# An antibody against a Xanthobacter cupin

A tryptophan on a β-strand, with a valine and a tyrosine nearby, marks the site studied here on the (S)-ureidoglycine aminohydrolase cupin domain-containing protein from Xanthobacter. The binder was an antibody Fv, numbered sequentially along each chain rather than by an antibody convention. All structures and outcomes were computed, and none was measured.

Target sequence, possibly one domain of the protein: MMPMRHRIREAAMTVRSIRFDPRPAVEAASSTTVHEWYQDRTGAFSAGFWASHPCEIAVTYEEDEFCVLIEGTVELTDASGHTETYEAGASFLIPSGFTGTWKSVTAVRKFYVVHLPKAPAAQTSTG

Starting antibody: VH: QVQLLESGAELARPGASVKLSCKASGYLFTFYKMQWVRQRPGQGLEWIGAIIPRAGRTRYSQKFKGKATLTADTSSSTASMQLSSLASEDSAVYYCARLFQGLDYWGQGTSVTVSS VL: DIQMTQSPSSLSASLGGKVTITCKANQDIIKFLAWYQHKPGKGPRLLIYYASKLFSGISSRFSGSGSGRDYSFSISNLEPEDAATYYCLQYLKSPLTFGGGTKLEIK

Computed backbone of the complex, before any changes:
């Protein structure tokens, strides 16, 4: 049966690797499922697993997102109307500033890593 | 099972500030942008702004810059909006809503009344 | 900014009838258009997203269609519970913008 959850002891600052296993399944009642295994202390960096039923969503990315598609087919369409299609096994990156649509053509499962870039320095006005 | 629970009604005097909260449950709070919308009496819905809860990055409607301040506390899964320098025109119902496939889940609304 | 023009601003209809509401955007929003029902004292309820997709748990009496700049929303076989204000929303890009709303009365 499901193992009983351990109470995590605050250890003597040992930094340990993090496993992204087992693969989560899309829950029958939800359109998506996300399991985020890591978020750094600033909130600018995170990693996890995402899954969805077939769907199409509008996206505006303020972060860079690296994806490894484990299952399914995805169509990414950019602001010009250009569409890239990704199949299971593909690795791709959605850079900060991307505006367009994500279409899960089939049920989809992916690993993701996101990094929120630092905001650009304020520009000084020209003299 | 997704639920957004907003704080209770506020009665304030002109010039004061209030802070409204929106507690999320049933989903990973840091994964989705949170939006804020208001409705003044007898008027339609208008967008105030959005926050990325993971890093606190915000966007505001031009009308609400300097009026609204959005924050998020990831440890309590709570988004908040502070309204400053309140005036009678700020009297409205304020909603939080999650963005995914449209604004798919909404809070019940928080009424703010500014009486002179 | 994307402006949404919703019409009509109000209408009355009979039980069992059908109504249609339209929204027009001032630029192509590529079907990122949602429809909401709003009743006093409650938060808005999502009915239709991506122009034509029924949200989970919503009656098929509600329907949506359209593309580009022009979108329509219909309620068939009207019931007393359908009395409400209805809004469209474009959610392609910020700032998110709502139509002006349509108040539906059932006579």
């Amino acid at each position: 049966m499901m193992p009983m959850r351990h109470r995590i002891r605050e250890a003597a600052m040992t930094v340990r690797s993090i496993r992204f296993d087992p693969r989560p399944a899309v829950e029958a009642a939800s359109s998506t499922t996300v399991h985020e295994w890591y978020q750094d202390r600033t909130g600018a960096f995170s990693a996890g697993f995402w899954a969805s039923h077939p769907c199409e969503i509008a996206v505006t990315y303020e972060e860079d997102e690296f994806c490894v598609l484990i299952e399914g087919t995805v169509e990414l369409t950019d602001a010009s109307g250009h569409t890239e299609t990704y199949e299971a096994g593909a690795s791709f990156l959605i850079p900060s500033g991307f505006t367009g649509t994500w279409k899960s053509v089939t049920a989809v499962r992916k690993f993701y890593v996101v990094h929120l870039p630092k905001a650009p320095a304020a520009q000084t006005s020209t003299g | 099972q997704v639920q957004l629970l907003e704080s209770g009604a506020e009665l304030a005097r002109p010039g004061a500030s209030v802070k409204l909260s929106c507690k999320a449950s049933g989903y990973l709070f840091t994964f989705y942008k949170m939006q804020w919308v208001r409705q003044r009496p007898g008027q339609g819905l208008e967008w105030i702004g959005a926050i990325i809860p993971r890093a606190g990055r915000t966007r505001y409607s031009q009308k609400f810059k300097g009026k609204a301040t959005l924050t998020a506390d990831t440890s309590s899964s709570t988004a908040s909006m502070q309204l400053s320098s309140l005036a009678s025109e700020d009297s409205a119902v304020y909603y939080c809503a999650r963005l995914f496939q449209g604004l798919d889940y909404w809070g019940q609304g928080t009424s703010v009344t500014v009486s002179s | 900014d994307i402006q949404m023009t919703q019409s009509p601003s109000s209408l009355s209809a009979s039980l069992g009838g059908k109504v249609t509401i339209t929204c027009k955007a001032n630029q192509d929003i590529i079907k990122f258009l949602a429809w909401y029902q709003h009743k006093p004292g409650k938060g808005p309820r999502l009915l239709i997203y991506y122009a034509s997709k029924l949200f989970s748990g919503i009656s098929s009496r509600f329907s949506g269609s359209g593309s580009g700049r022009d979108y329509s929303f219909s309620i068939s076989n009207l019931e007393p519970e359908d009395a409400a204000t209805y809004y469209c929303l474009q959610y392609l890009k910020s700032p998110l913008t709502f139509g002006g709303g349509t108040k539906l009365e059932i006579k």

Each trial was compared with the baseline, the best design up to that point.

## The heavy-chain H2 loop and its neighbours

Trial 1 combined heavy-chain A55I with light-chain F32N. The alanine had grazed target T42, G43 and L116, while the phenylalanine had rested against target A58 and T101. Predicted affinity fell sharply, and the variant could not be placed reliably on the target. A branched side chain may have crowded the first site, or a small amide left the second uncovered.

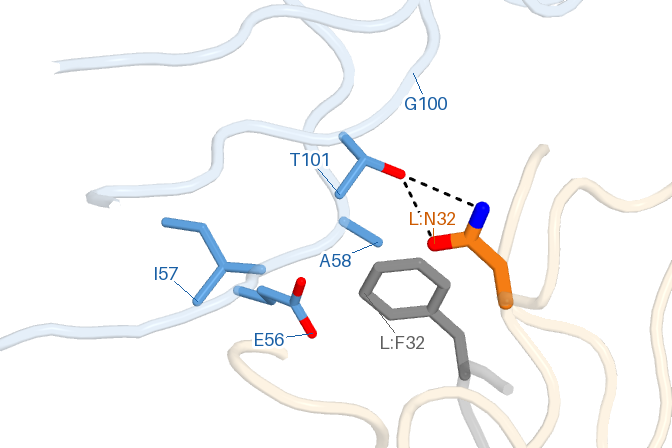
Light-chain F32N near target A58 and T101, with the old side chain gray, the new one orange and target residues blue. Each close-up shows one of several predicted models, with close polar atoms joined by dashes; only those that persist from model to model count as bonds in the text.

Trial 2 made heavy-chain R57Y/F100G. The arginine had lain along target L116 and hydrogen-bonded to the backbone of P117; the phenylalanine had covered target T32 and I57. The pair scored far below the baseline, with no trustworthy binding geometry. Glycine offers no side chain to bury and tyrosine lacks arginine's flexible reach, so either edit could have been responsible.

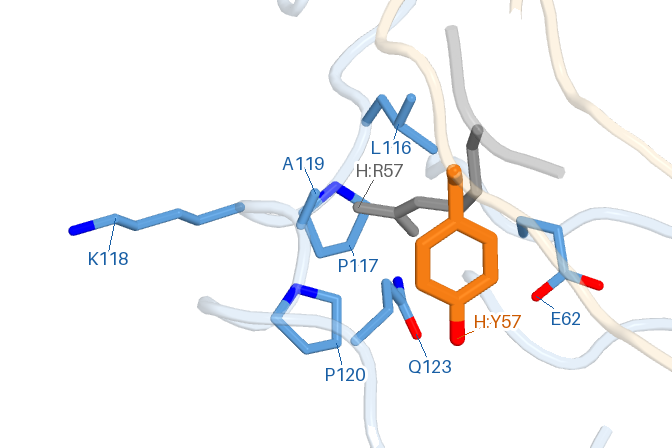
Heavy-chain R57Y beside target L116 and P117.

Trial 3 joined heavy-chain R54Q to light-chain Y50F. The arginine had contacted target Q39, G43 and S46, hydrogen-bonding to the serine, and the tyrosine had leaned on target E56. The edits were expected to reduce affinity greatly, and the arrangement of the complex became uncertain. Losing the arginine's charge and length was a plausible cause, though the tyrosine's hydroxyl disappeared too.

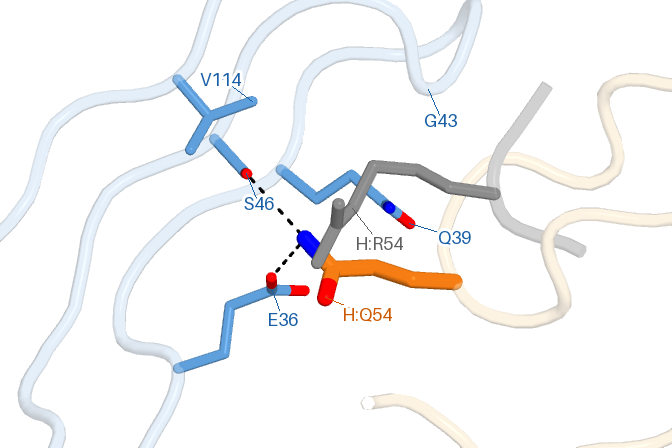
Heavy-chain R54Q among target Q39, G43 and S46.

## The aromatic patch and the E62 loop

Trial 4 introduced heavy-chain F31W/R59H. The phenylalanine had sat against target V34, W50 and Y112, and the arginine had formed a salt bridge with target E62. Predicted affinity rose, and this variant became the baseline. The tryptophan met the same residues, presumably covering more of their nonpolar surface, while the histidine lay against E62 and hydrogen-bonded to it. Their separate contributions were unknown.

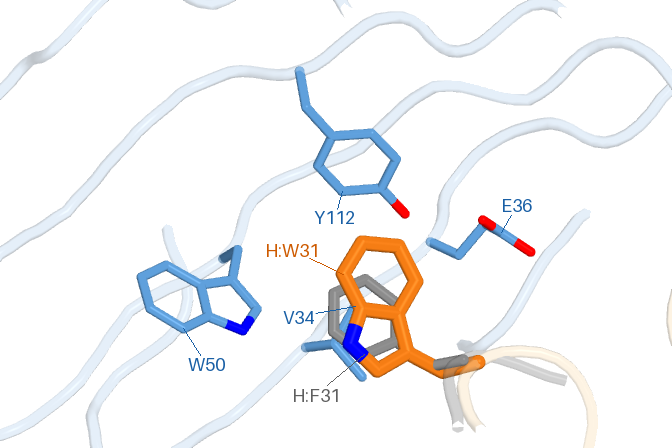
Heavy-chain F31W with target V34, W50 and Y112.

Trial 5 paired heavy-chain L28R with light-chain S94R. The leucine had contacted target V34 and E36, whereas the serine had only brushed target G127. The variant scored below the baseline. Light-chain R94 gained a salt bridge with target E62, and heavy-chain K33 and light-chain I30 picked up contacts, but heavy-chain R28 hardly reached V34 or E36. Lost nonpolar contact may have outweighed the new charge pair.

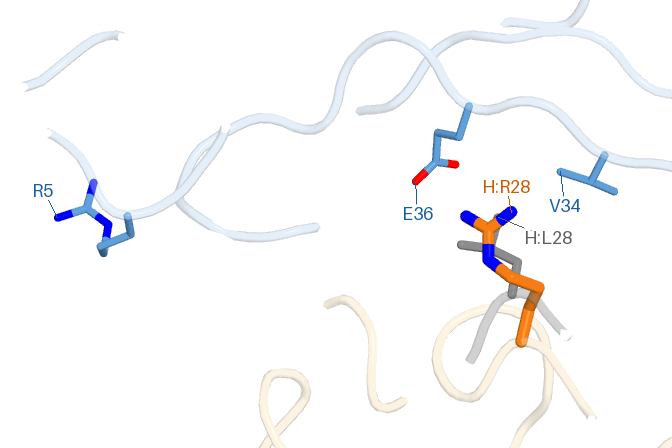
Heavy-chain L28R near target V34 and E36.

Trial 6 tested heavy-chain F100L, at the ring covering target T32 and I57, with light-chain S94D, at the serine near target G127. The combination was predicted to be severely damaging and yielded no dependable complex. Leucine may have been a poor substitute for a flat ring, and the aspartate may have been repelled by target E62, which an arginine had reached from that position.

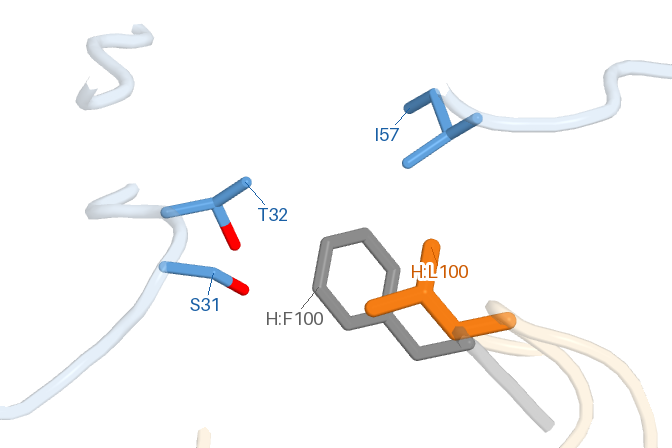
Heavy-chain F100L beside target T32 and I57.

Trial 7 made heavy-chain K33R/A55D. The lysine had hydrogen-bonded to the backbone of target G127, and the alanine had lightly touched target T42, G43 and L116. Predicted affinity fell steeply, leaving the antibody's placement in doubt. The bulkier arginine tip may not have fitted, or the aspartate may have been costly to bury near L116.

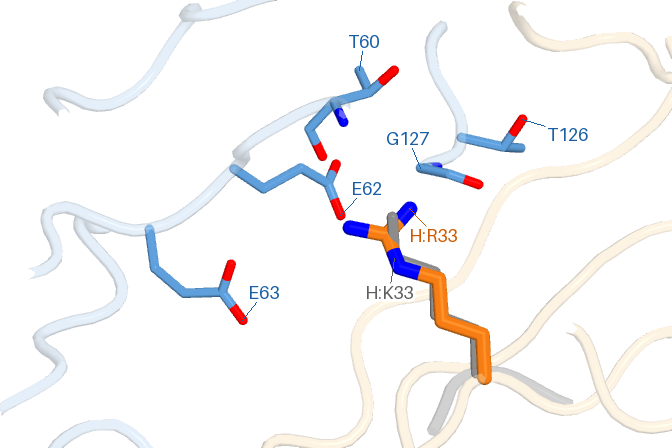
Heavy-chain K33R, laid onto the earlier design's pose, near target E62 and G127.

Trial 8 comprised heavy-chain K33T/H59R, replacing the lysine bonded to target G127 and the histidine bonded to target E62. It scored far below the baseline, and no reliable structure emerged. Arginine at 59 had been workable in the starting antibody, so suspicion fell more on threonine, which lacks lysine's reach and charge.

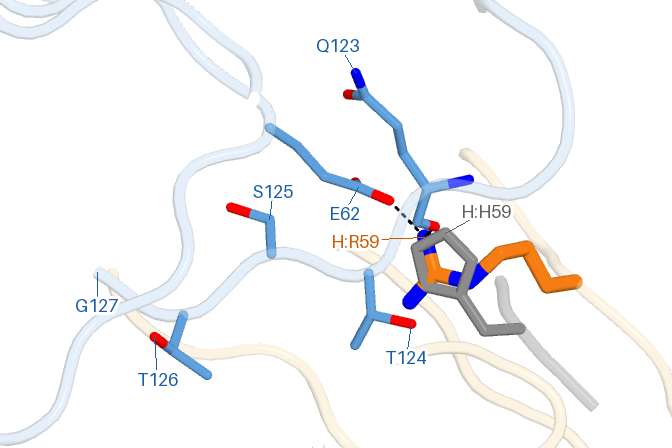
Heavy-chain H59R near target E62 and S125.

## The acidic residues around the site

Trial 9 brought together heavy-chain T30R and light-chain Y50L. The threonine had made glancing contact with target E36 and Q39; the tyrosine had rested on target E56 and hydrogen-bonded to it. The pair was expected to enhance affinity and was carried forward. The arginine formed a salt bridge with E36, and the leucine spread across target E56, I57, A58 and T101. Light-chain I30, F32 and Y91 also gained contacts, although heavy-chain R54 left target G43. The smaller leucine may have let the light chain settle closer.

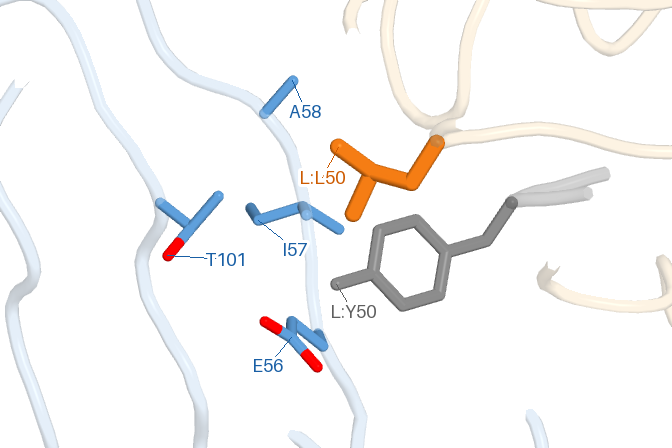
Light-chain Y50L against target E56, I57, A58 and T101.

Trial 10 combined heavy-chain R54Y with light-chain I30Y. In this baseline the arginine had a salt bridge with target E63, and the isoleucine touched target A79. Predicted affinity fell a long way, and the binding mode was unresolved. Tyrosine could not replace the charge pair, and either new ring may have been hard to accommodate.

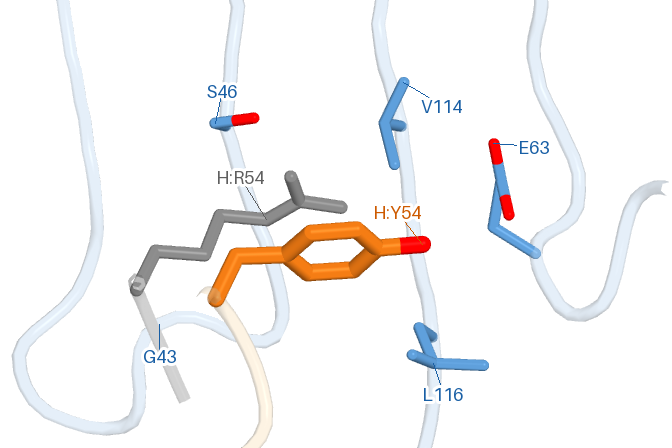
Heavy-chain R54Y near target S46, E63 and V114.

Trial 11 made heavy-chain R30T/Q101M, removing the arginine paired with target E36 and the glutamine lying against target I57. The edits were predicted to be tolerated, scoring about level with the baseline, which was retained. Threonine only skimmed target E36 and Q39, methionine kept the I57 contact, and several neighbouring contacts shifted. Either the salt bridge mattered little, which would point to light-chain L50 as the source of the gain in trial 9, or methionine made up for its loss.

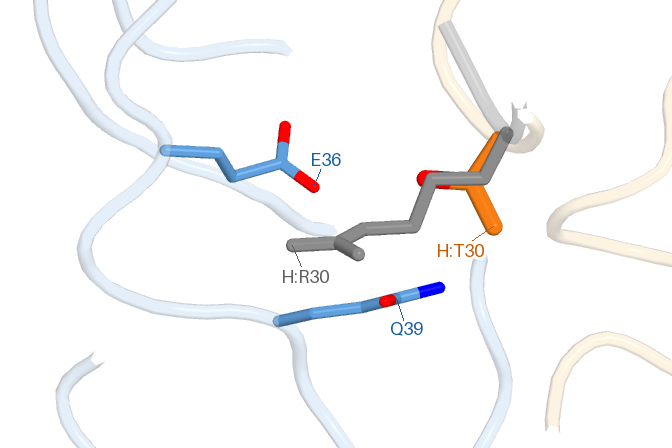
Heavy-chain R30T beside target E36 and Q39.

Trial 12 joined heavy-chain Y32F/K33L to light-chain K53R. The tyrosine had hydrogen-bonded to target T32, heavy-chain K33 now had a salt bridge with target E62, and light-chain K53 had one with target E56. The set was predicted to be highly damaging and gave no credible docked structure. The light-chain edit preserved charge, so the likelier cause was the removal of polar groups from the heavy chain.

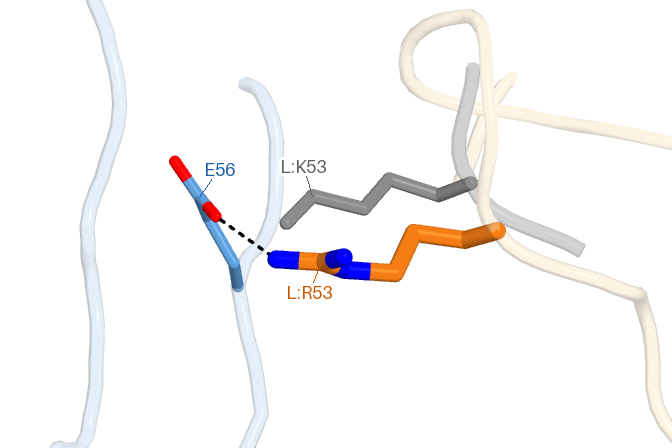
Light-chain K53R next to target E56.

Trial 13 tested heavy-chain K33Q/F100L, changing the lysine paired with target E62 and the ring over target T32 and I57. It scored far below the baseline. Glutamine scarcely met E62, leucine only grazed target I57 and A58, and heavy-chain I52 lost contact with target L116. Both replacements seemed to fall short of their partners, one lacking charge and the other breadth.

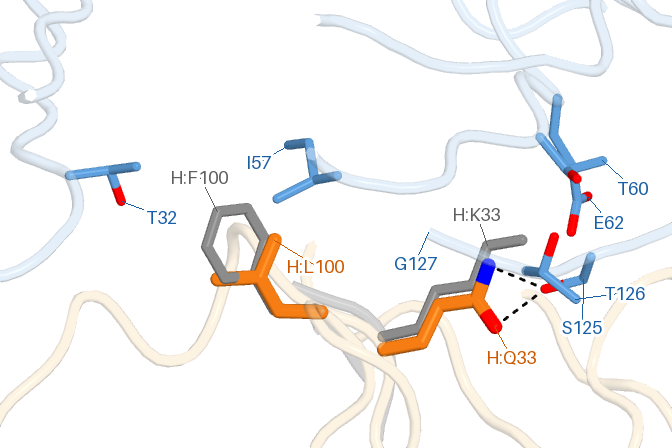
Heavy-chain K33Q/F100L near target E62, T32 and I57.

Trial 14 made heavy-chain R54L/H59R, exchanging the arginine paired with target E63 and the histidine bonded to target E62. The edits were expected to reduce affinity substantially. The restored R59 formed a salt bridge with E62, but the leucine made only faint contact with target Q39, G43, S46 and V114. As with glutamine and tyrosine at 54, the missing positive charge was a likely cause, although reversing the histidine edit may have contributed.

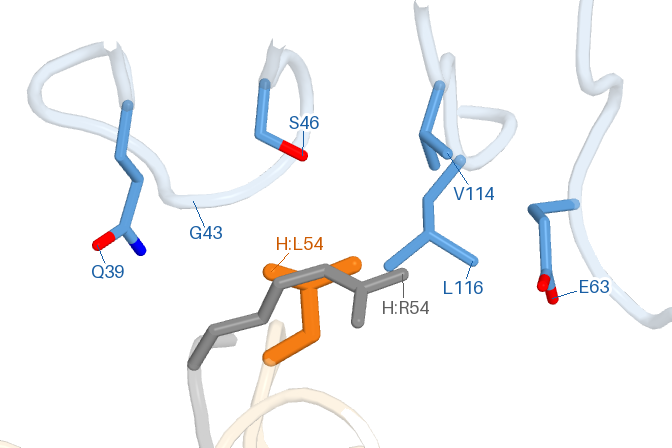
Heavy-chain R54L among target Q39, S46, E63 and V114.

## The nonpolar contacts at V34, I57 and L116

Trial 15 combined heavy-chain L28F/Q101M with light-chain K53H. The leucine had touched target V34, the glutamine had met target I57, and the lysine had a salt bridge with target E56. The combination was predicted to be advantageous and became the baseline. Phenylalanine spanned target V34 and E36, methionine stayed against I57, and histidine lay on E56 with a hydrogen bond. Broader nonpolar contact may have helped, but no edit could be credited individually.

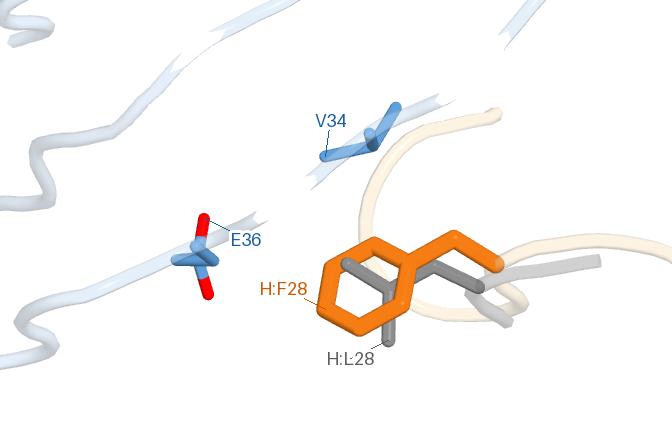
Heavy-chain L28F against target V34 and E36.

Trial 16 introduced heavy-chain R57V/F100V. The arginine had run along target L116 and A119 and bonded to the P117 backbone; the phenylalanine had covered target T32 and I57. Predicted affinity fell. V57 kept only L116, and V100 made slight contact with target I57 and A58, although heavy-chain Y32 gained a hydrogen bond to target W50. Both valines were probably too short. The contacts did not explain why this loss was milder than others involving position 100.

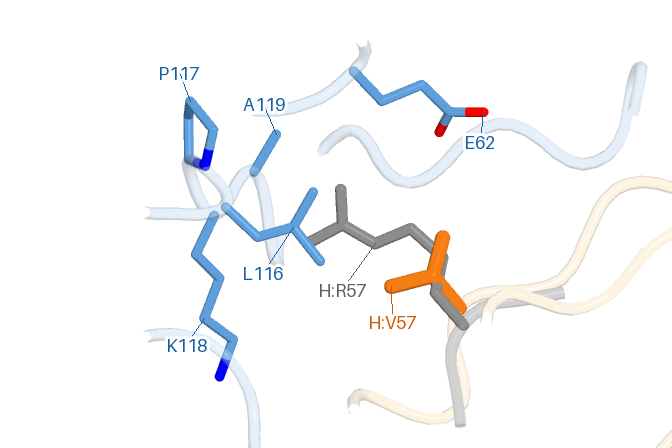
Heavy-chain R57V near target L116, P117 and A119.

## What the target asked of a binder

The best design came from trial 15 and carried heavy-chain L28F/T30R/F31W/R59H/Q101M with light-chain Y50L/K53H. It scored far above the starting antibody, and its interface was predicted with confidence.

Its sequence: VH: QVQLLESGAELARPGASVKLSCKASGYFFRWYKMQWVRQRPGQGLEWIGAIIPRAGRTHYSQKFKGKATLTADTSSSTASMQLSSLASEDSAVYYCARLFMGLDYWGQGTSVTVSS VL: DIQMTQSPSSLSASLGGKVTITCKANQDIIKFLAWYQHKPGKGPRLLIYLASHLFSGISSRFSGSGSGRDYSFSISNLEPEDAATYYCLQYLKSPLTFGGGTKLEIK

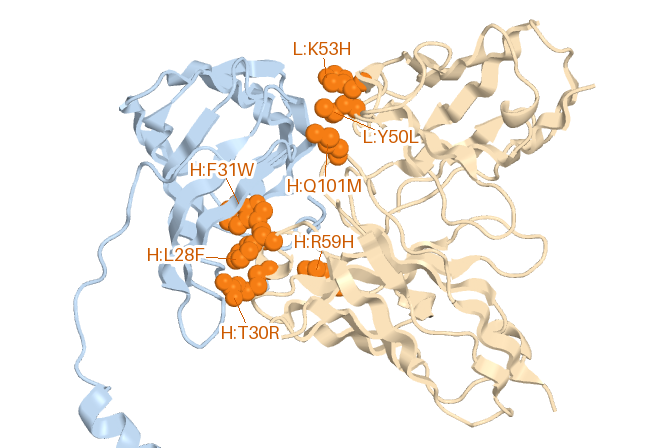
The whole final complex, with the target pale blue, the binder pale orange and side chains that differ from the start as orange spheres.

The predictions favored broad nonpolar side chains over the target's strands: heavy-chain F28 and W31 around target V34 and Y112, and heavy-chain F100 over target T32 and I57. Heavy-chain M101 also met I57, while light-chain L50 and F32 covered the surface around target A58.

At the acidic residues, they favored heavy-chain K33 against target E62 and heavy-chain R54 against target E63, with heavy-chain R57 reaching the P117 backbone. Not every glutamate needed a salt bridge. Hydrogen-bonding histidines at heavy-chain 59 and light-chain 53 suited target E62 and E56, and the value of heavy-chain R30 at target E36 remained uncertain.

The predictions argued against shrinking heavy-chain F100, replacing heavy-chain K33, R54 or R57, or enlarging heavy-chain A55, since every variant that did so scored below its baseline. Because edits always came in groups, these preferences were inferred from recurring patterns rather than established one residue at a time.